User: The target is a phage P1-related protein: MMPKWLPALIINNGYKDWNQYFDDVYRIFERDFVLDKPVYKNIRLGLKKHPEYNGKSATFWHLISEGKIEEERLPCTYRCERITYPKPIIDNSNDKCLKIWIELRKGEKRIHIWYEDENYLVVLAQRGNYILPWTAFYIKEEHRKKKYNKRWNQYKTPS
The starting binder is an antibody Fv: VH: QVQLVQSGAEVKKPGASVKVSCKASGYTFTRYNIHWVRQAPGQGLEWMGWIKPYNGKTNYAQKVQGRVTMTADTSTSTAYMDLRSLRSDDTAVYYCARFIDLDQSEVWGQGTTVTVSS VL: DIVMTQTPLSLSVTPGQPASISCKSSQSILYDEGKASLYWYLQKPGQPPQLLIYEGSKRESGVPDRFSGSGSGTDFTLKISRVEAEDVGIYYCMQDLMIPFTFGQGTKVEIK

The two are predicted to dock like this:
């Protein structure tokens, strides 16, 4: 059953050009992460601003693009369409359709929120008492989905 | 001019309900959350929760969970706080507020006195 | 819940003299790589609260520069460099990192 809290994708149709579409993608990010911050287990999320590129925060670019080098990142159509997803997924992280686990990466807790039915993974970084959105992935390849289900099974049992 | 204007004072008996209104003007009502904060006589401030006018979603403080309903009417730019099963310790001034963010200053309503007495 | 503890609870100040109010949180309220989820309010008699300081140290628009905020992590201070008659009221600190949002108990500032 599709959860009531899951919003529609933002599809690039009916826009005059890419820039107008991309501006609306950014406005959704701004609404969802700046004006009305996500909440995970009663903690309001911060935002990783730096490095900025074109006046937009690092978190924004990590959510909508692919690539390890910030200046070489390219927008990913599937992630742009799903910019409406990360905040509701974080806000509703206790919903049964979501698979959650924590991995330590270089001494930092990484909270994974895996929405398997929508092929979407949200990753948060916990730094002491505050939490930042780290990145998100659109994942449709079956070997990658099996990999994340395996990680969920491995890590879901501890405390 | 940005304003939040609240409904007038209410006197209620224990077990009744009260609904306080908060009418917004001078800004885009659906862009920002509305928070409710109360203050018992001679006491400090207590956050009660928020509502997101654009989708009607709420987050309530645990102390009032189950007794409060916050709603928003986007056609009238008005937020409402409905508190049920009133007790004498619900006697307070109730404020609505739009809290500060990066592009907007903070705005508070004038307050609504609710008195609960037998 | 994050408990916000203010000291002192009452302060009587000669006009023109400085005042200092402390606020301590029960756990760190940093949220943005060093930014604090810490706010200072003044509630004048018969009025709603008004925001003075946000992010621990930034003044809201229209707030006189005699008000300053400082501190980090769990320990925060509001300073008034020269108290004026219009500064009378109850001062509250507040955190918005964790739900529920919580206020300190308040500090009543009076003129001698």
């Amino acid at each position: 059953m599709m959860p009531k809290w899951l919003p529609a994708l933002i599809i690039n149709n009916g826009y005059k050009d890419w820039n107008q579409y991309f501006d609306d993608v950014y406005r959704i990010f701004e609404r969802d992460f700046v004006l009305d911050k996500p909440v995970y287990k009663n903690i309001r999320l911060g935002l990783k601003k730096h490095p900025e590129y074109n006046g937009k925060s690092a978190t924004f670019w990590h959510l909508i693009s692919e690539g390890k080098i910030e200046e070489e990142r390219l927008p990913c159509t599937y992630r742009c369409e799903r910019i409406t997803y990360p905040k509701p997924i974080i806000d509703n992280s206790n919903d049964k359709c979501l698979k959650i686990w924590i991995e330590l990466r270089k001494g930092e807790k990484r909270i994974h929120i895996w929405y398997e039915d929508e092929n979407y993974l949200v990753v948060l970084a916990q730094r002491g008492n505050y939490i930042l959105p780290w990145t998100a992935f659109y994942i449709k390849e079956e070997h990658r989905k099996k990999k994340y289900n395996k990680r969920w099974n491995q890590y879901k049992t501890p405390s | 001019q940005v304003q939040l204007v609240q409904s007038g004072a209410e006197v209620k008996k224990p077990g009744a309900s009260v609904k306080v209104s908060c009418k917004a003007s001078g800004y885009t009502f659906t862009r920002y959350n509305i928070h409710w904060v109360r203050q018992a006589p001679g006491q400090g401030l207590e956050w009660m929760g928020w509502i997101k006018p654009y989708n009607g979603k709420t987050n309530y403080a645990q102390k009032v969970q189950g007794r409060v309903t916050m709603t928003a009417d986007t056609s009238t730019s008005t937020a409402y706080m409905d508190l049920r099963s009133l007790r004498s310790d619900d006697t307070a001034v109730y404020y609505c507020a739009r809290f500060i963010d990066l592009d907007q200053s903070e705005v508070w309503g004038q307050g609504t006195t609710v008195t609960v007495s037998s | 819940d994050i408990v916000m503890t203010q000291t002192p609870l009452s302060l009587s100040v000669t006009p023109g003299q400085p005042a200092s109010i402390s606020c301590k949180s029960s756990q760190s309220i940093l949220y943005d790589e060093g930014k604090a989820s810490l706010y200072w309010y003044l509630q004048k008699p018969g009025q709603p609260p008004q925001l003075l300081i946000y992010e621990g140290s930034k003044r809201e628009s229209g707030v006189p520069d005699r008000f300053s905020g400082s501190g980090s992590g769990t320990d925060f201070t509001l300073k008034i460099s020269r108290v004026e008659a219009e500064d009378v009221g109850i001062y509250y600190c507040m955190q918005d990192l964790m739900i529920p949002f919580t206020f300190g108990q308040g500090t009543k500032v009076e003129i001698k």
What is the site like?

Expert: It is mostly a loop, Asp36 to His50, with neighbouring helix residues such as Leu35 and strand residues such as Arg127 and Tyr130. Target residues have no prefix, H: and L: mark the binder's heavy and light chains, and numbering is sequential along each chain. Nothing here is measured; all structures and effects on binding are a model's predictions.

User: Each step modifies the incumbent, the best design so far. Does H:Asn33His leave affinity intact?

Expert: No, predicted affinity drops sharply. This CDR-H1 asparagine hydrogen-bonds to Asp36. The bulkier ring may not fit there, but the variant cannot be placed reliably enough to tell.

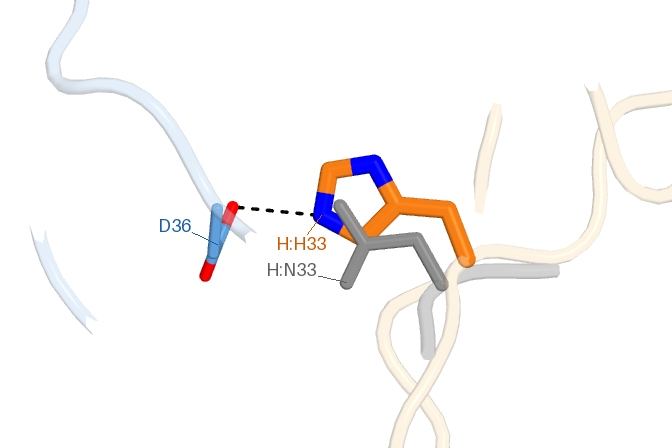
H:Asn33His beside Asp36, with the old side chain gray, the new one orange and the target's residues blue. Here and below, any dashes link polar atoms that lie close in one sampled model; the text counts only contacts that most of the models share.

User: Would you expect H:Arg31Tyr to help engage the target?

Expert: No, it is expected to hinder engagement greatly. The CDR-H1 arginine rests against Leu35, and a rigid ring may be a poor substitute for its flexible, charged chain. The variant's pose is uncertain.

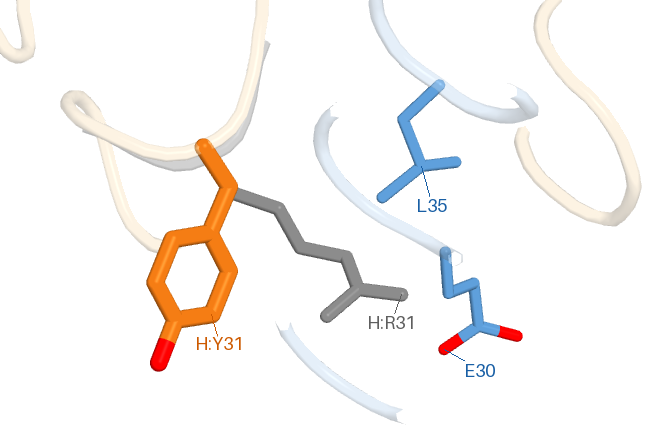
H:Arg31Tyr, overlaid on the earlier design's pose, near Glu30 and Leu35.

User: Classify H:Asn33Gln with L:Asp32Lys as affinity-enhancing, affinity-reducing or neutral.

Expert: Strongly affinity-reducing, by prediction. One mutation lengthens Asp36's hydrogen-bond partner; the other reverses a CDR-L1 charge that grazes Gly46, Leu47 and Leu132. No dependable structure emerges, and neither mutation can be blamed alone.

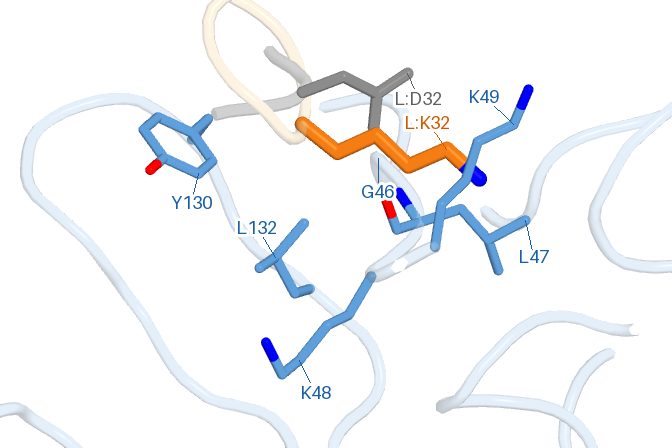
L:Asp32Lys, overlaid on the earlier design's pose, near Gly46 to Lys49, Tyr130 and Leu132.

User: If L:Leu30Ile and L:Tyr31Phe were made, would binding suffer?

Expert: No, predicted binding improves, and both enter the incumbent. In CDR-L1, isoleucine settles against Tyr130, which leucine only brushes. Phenylalanine, like tyrosine, just skims Gly46, Tyr130 and Leu132. Closer packing on Tyr130 may explain the gain, though the mutations are not separated.

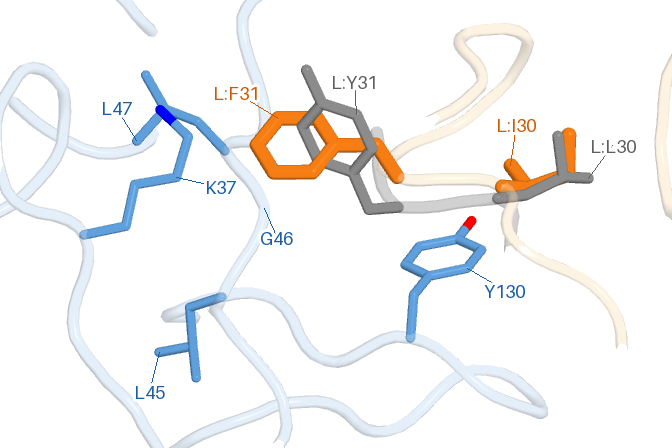
L:Leu30Ile and L:Tyr31Phe near Lys37, Leu45 to Leu47 and Tyr130.

User: Does L:Ile99Met give the target a stronger partner than the incumbent?

Expert: No, a much weaker one in the model. This CDR-L3 isoleucine lies against Val39 and Asn42, bonding backbone to backbone with the latter. Methionine yields no trustworthy pose, so being hydrophobic seems insufficient; shape probably matters too.

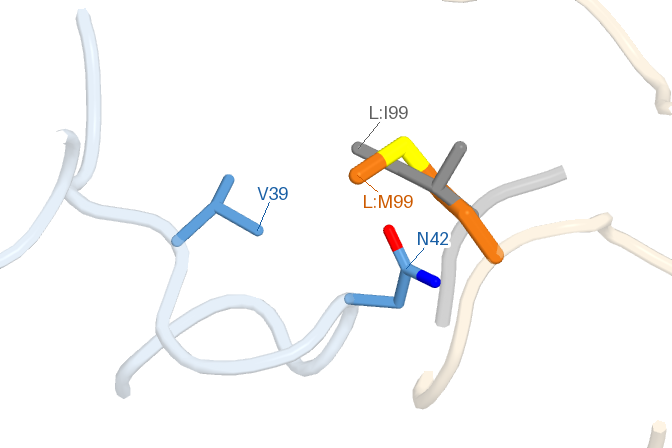
L:Ile99Met beside Val39 and Asn42.

User: Does L:Phe31Gln leave affinity intact?

Expert: Predicted affinity actually increases, and the mutation is kept. Glutamine fits against Tyr130, which the ring hardly reaches. Neighbouring L:Asp32 gains a salt bridge to Arg127 and a hydrogen bond to Tyr130, H:Trp50 meets Arg44, and L:Lys35 no longer sits close to the like-charged Lys49. A slimmer, polar side chain may let CDR-L1 seat better.

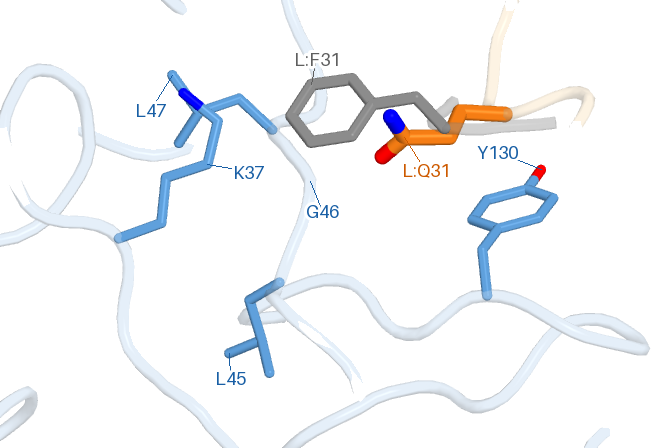
L:Phe31Gln near Lys37, Leu45 to Leu47 and Tyr130.

User: Would you expect L:Asp96Lys to help?

Expert: No, it is predicted to hinder engagement. This CDR-L3 position keeps its backbone hydrogen bond to Arg44 but loses the salt bridge, the likely cost of reversing its charge. H:Trp50 also leaves Arg44, and H:Arg31 and H:Leu102 leave Glu30. New CDR-L1 contacts with Lys37, Gly46 and Tyr130 apparently cannot compensate.

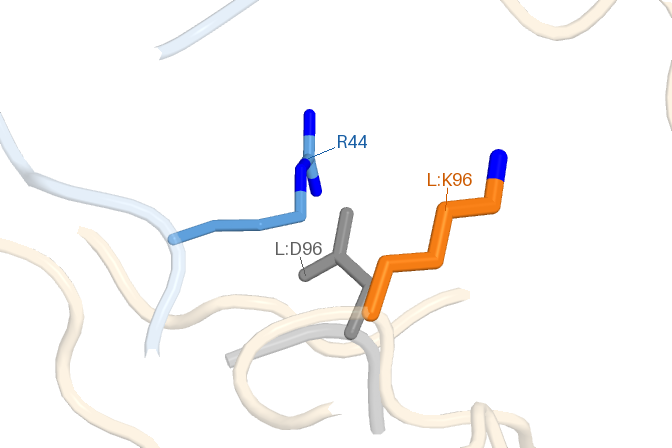
L:Asp96Lys beside Arg44.

User: How would you classify L:Leu97Tyr with L:Phe101Glu?

Expert: As greatly affinity-reducing in the model. In the incumbent's CDR-L3, the leucine's backbone bonds to that of Arg44, while the phenylalanine presses on the same residue. The variant has no reliable placement, so its contacts cannot show which mutation matters.

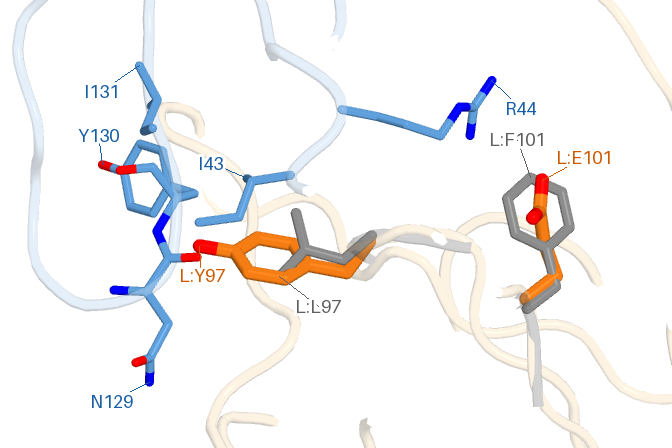
L:Leu97Tyr and L:Phe101Glu, overlaid on the earlier design's pose, near Ile43, Arg44 and Asn129 to Ile131.

User: If H:Asp101Asn were made, would binding suffer?

Expert: No, computed binding improves, and this becomes the incumbent. The CDR-H3 residue stays against Leu35 and adds a hydrogen bond to its backbone. An amide can donate to a backbone carbonyl where a carboxylate cannot, which plausibly explains the gain.

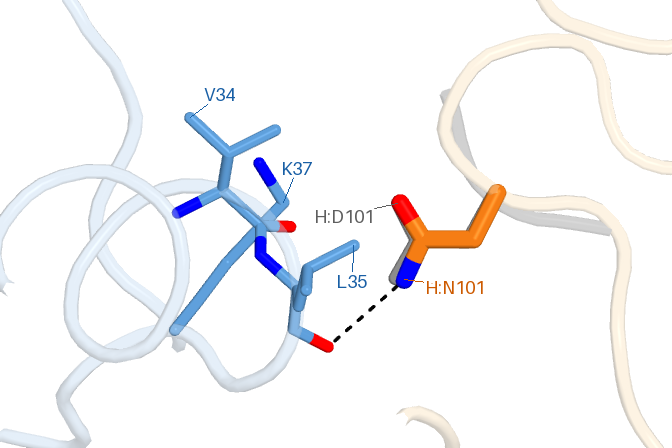
H:Asp101Asn near Val34, Leu35 and Lys37.

User: Does L:Ile99Thr make a stronger partner than the incumbent?

Expert: No, a far weaker one is predicted. Threonine retains backbone bonding to Asn42 but loses isoleucine's packing against Val39, Asn42 and Arg44. Elsewhere, H:Tyr54 parts from Arg31 and H:Leu102 from Leu35, although L:Gln27 gains a hydrogen bond to Asn129. Threonine is branched like isoleucine, but probably too small and polar.

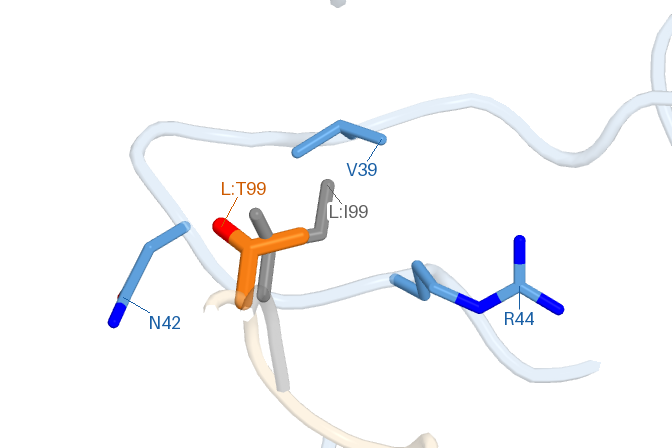
L:Ile99Thr among Val39, Asn42 and Arg44.

User: Does L:Asp96Trp leave affinity intact?

Expert: No, modelled affinity falls steeply. Tryptophan keeps the backbone hydrogen bond and leans on Arg44, but forfeits the salt bridge. H:Trp50 loses Arg44, L:Gln27 loses Asn129, and L:Asp32 loses its hydrogen bond to Tyr130. Together with the lysine result, this suggests the position needs a small, negative side chain.

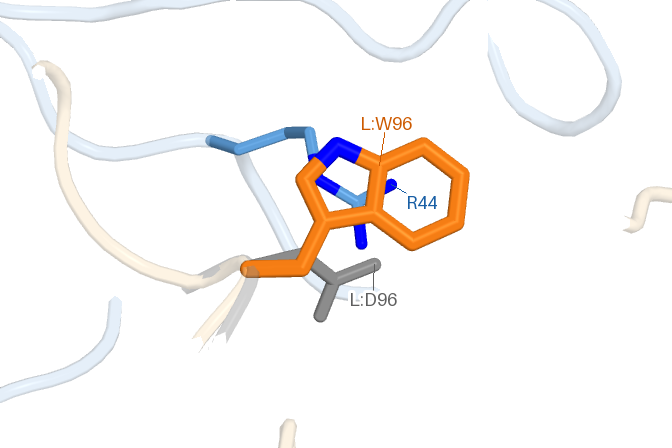
L:Asp96Trp beside Arg44.

User: Would you expect H:Asn33Lys with H:Leu102Glu to help?

Expert: No, the pair is expected to hinder engagement. Lysine replaces the hydrogen bond to Asp36 with a salt bridge, but brings positive charge near Arg44. In CDR-H3, glutamate keeps leucine's contact with Val34 and drops Glu30 and Leu35. Salt bridges from H:Arg31 to Glu30 and H:Lys52 to Asp91 vanish, as does H:Tyr54's contact with Arg31. Either mutation could be responsible.

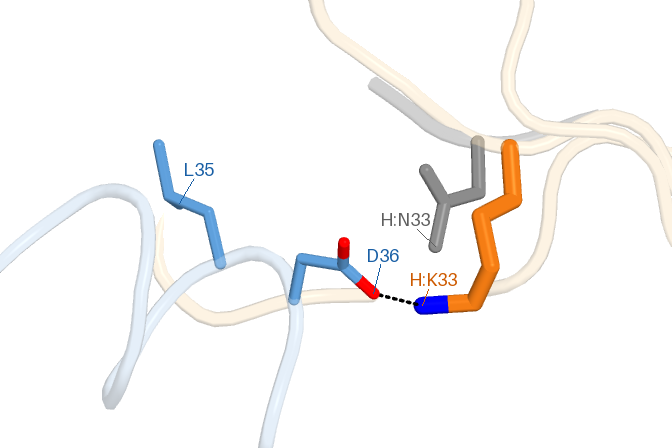
H:Asn33Lys near Leu35 and Asp36.

User: Classify L:Phe101Glu on its own.

Expert: Affinity-reducing, by prediction. Glutamate trades the ring's packing against Arg44 for a salt bridge, while H:Trp50 loses Val39 and Arg44, and H:Lys52 its bridge to Asp91. The ring may support the surrounding packing in a way a charge pair cannot.

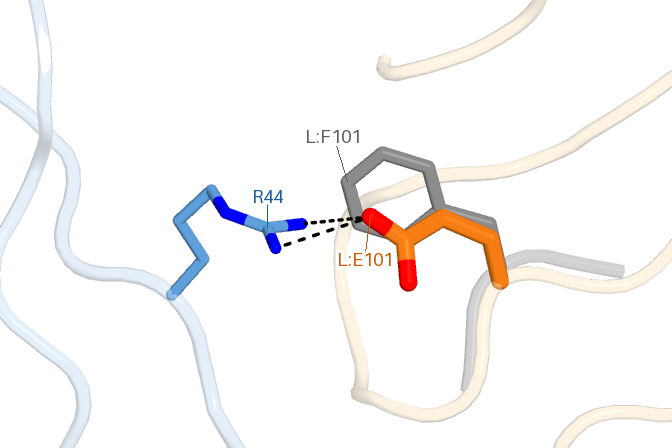
L:Phe101Glu beside Arg44.

User: If L:Phe101Gln were made, would binding suffer?

Expert: Yes, predicted binding suffers badly. Glutamine makes no lasting contact with the target, and the same H:Trp50 and H:Lys52 interactions disappear. Glutamate's salt bridge may partly offset losing the ring, whereas glutamine offers no such compensation.

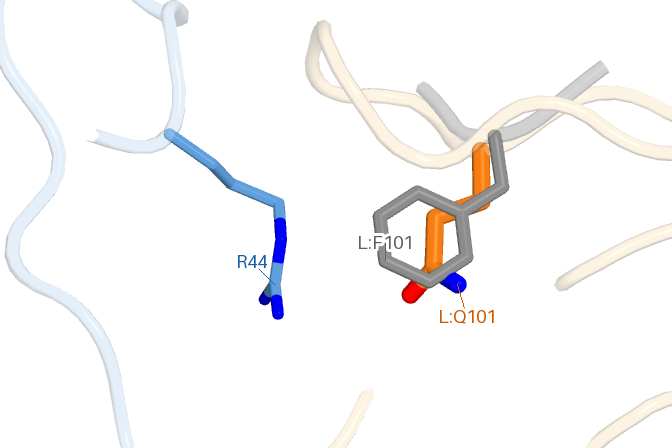
L:Phe101Gln beside Arg44.

User: Which design is best overall?

Expert: The one carrying H:Asp101Asn, L:Leu30Ile and L:Tyr31Gln, the last reached through phenylalanine. It is predicted to bind far better than the start, with a confidently modelled interface.

Its sequence is: VH: QVQLVQSGAEVKKPGASVKVSCKASGYTFTRYNIHWVRQAPGQGLEWMGWIKPYNGKTNYAQKVQGRVTMTADTSTSTAYMDLRSLRSDDTAVYYCARFINLDQSEVWGQGTTVTVSS VL: DIVMTQTPLSLSVTPGQPASISCKSSQSIIQDEGKASLYWYLQKPGQPPQLLIYEGSKRESGVPDRFSGSGSGTDFTLKISRVEAEDVGIYYCMQDLMIPFTFGQGTKVEIK

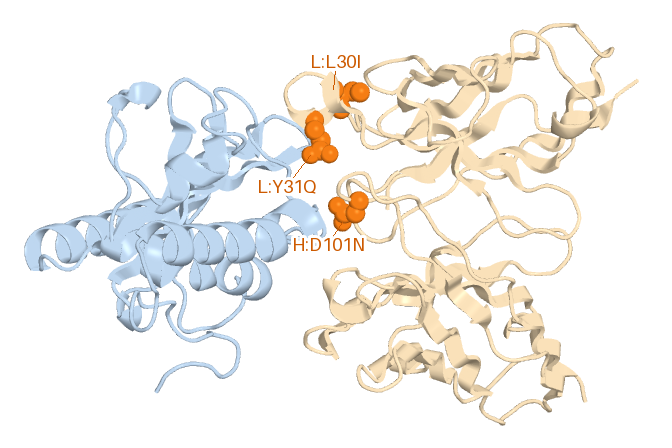
The final complex, with the target pale blue, the binder pale orange and side chains that differ from the start as orange spheres.

User: What does this target want from a binder?

Expert: The predictions favor surrounding Arg44 with an acid at L:Asp96 and aromatic rings at L:Phe101 and H:Trp50. CDR-L3 pairs its backbone with Asn42 and Arg44, and sets the branched, hydrophobic L:Ile99 against Val39.

On the heavy chain, they favor small amides, H:Asn33 for Asp36 and H:Asn101 for the Leu35 backbone, with H:Arg31 and the nonpolar H:Leu102 beside Glu30 and Leu35. In CDR-L1, they prefer L:Gln31 to a ring against Tyr130, with L:Asp32 reaching Arg127; L:Ile30's own contribution is unresolved.

They disfavor removing the acid at L:Asp96, replacing L:Ile99 with something more flexible or polar, putting tyrosine at H:Arg31, and probably enlarging H:Asn33. They also warn against giving up packing for a new salt bridge, as at L:Phe101.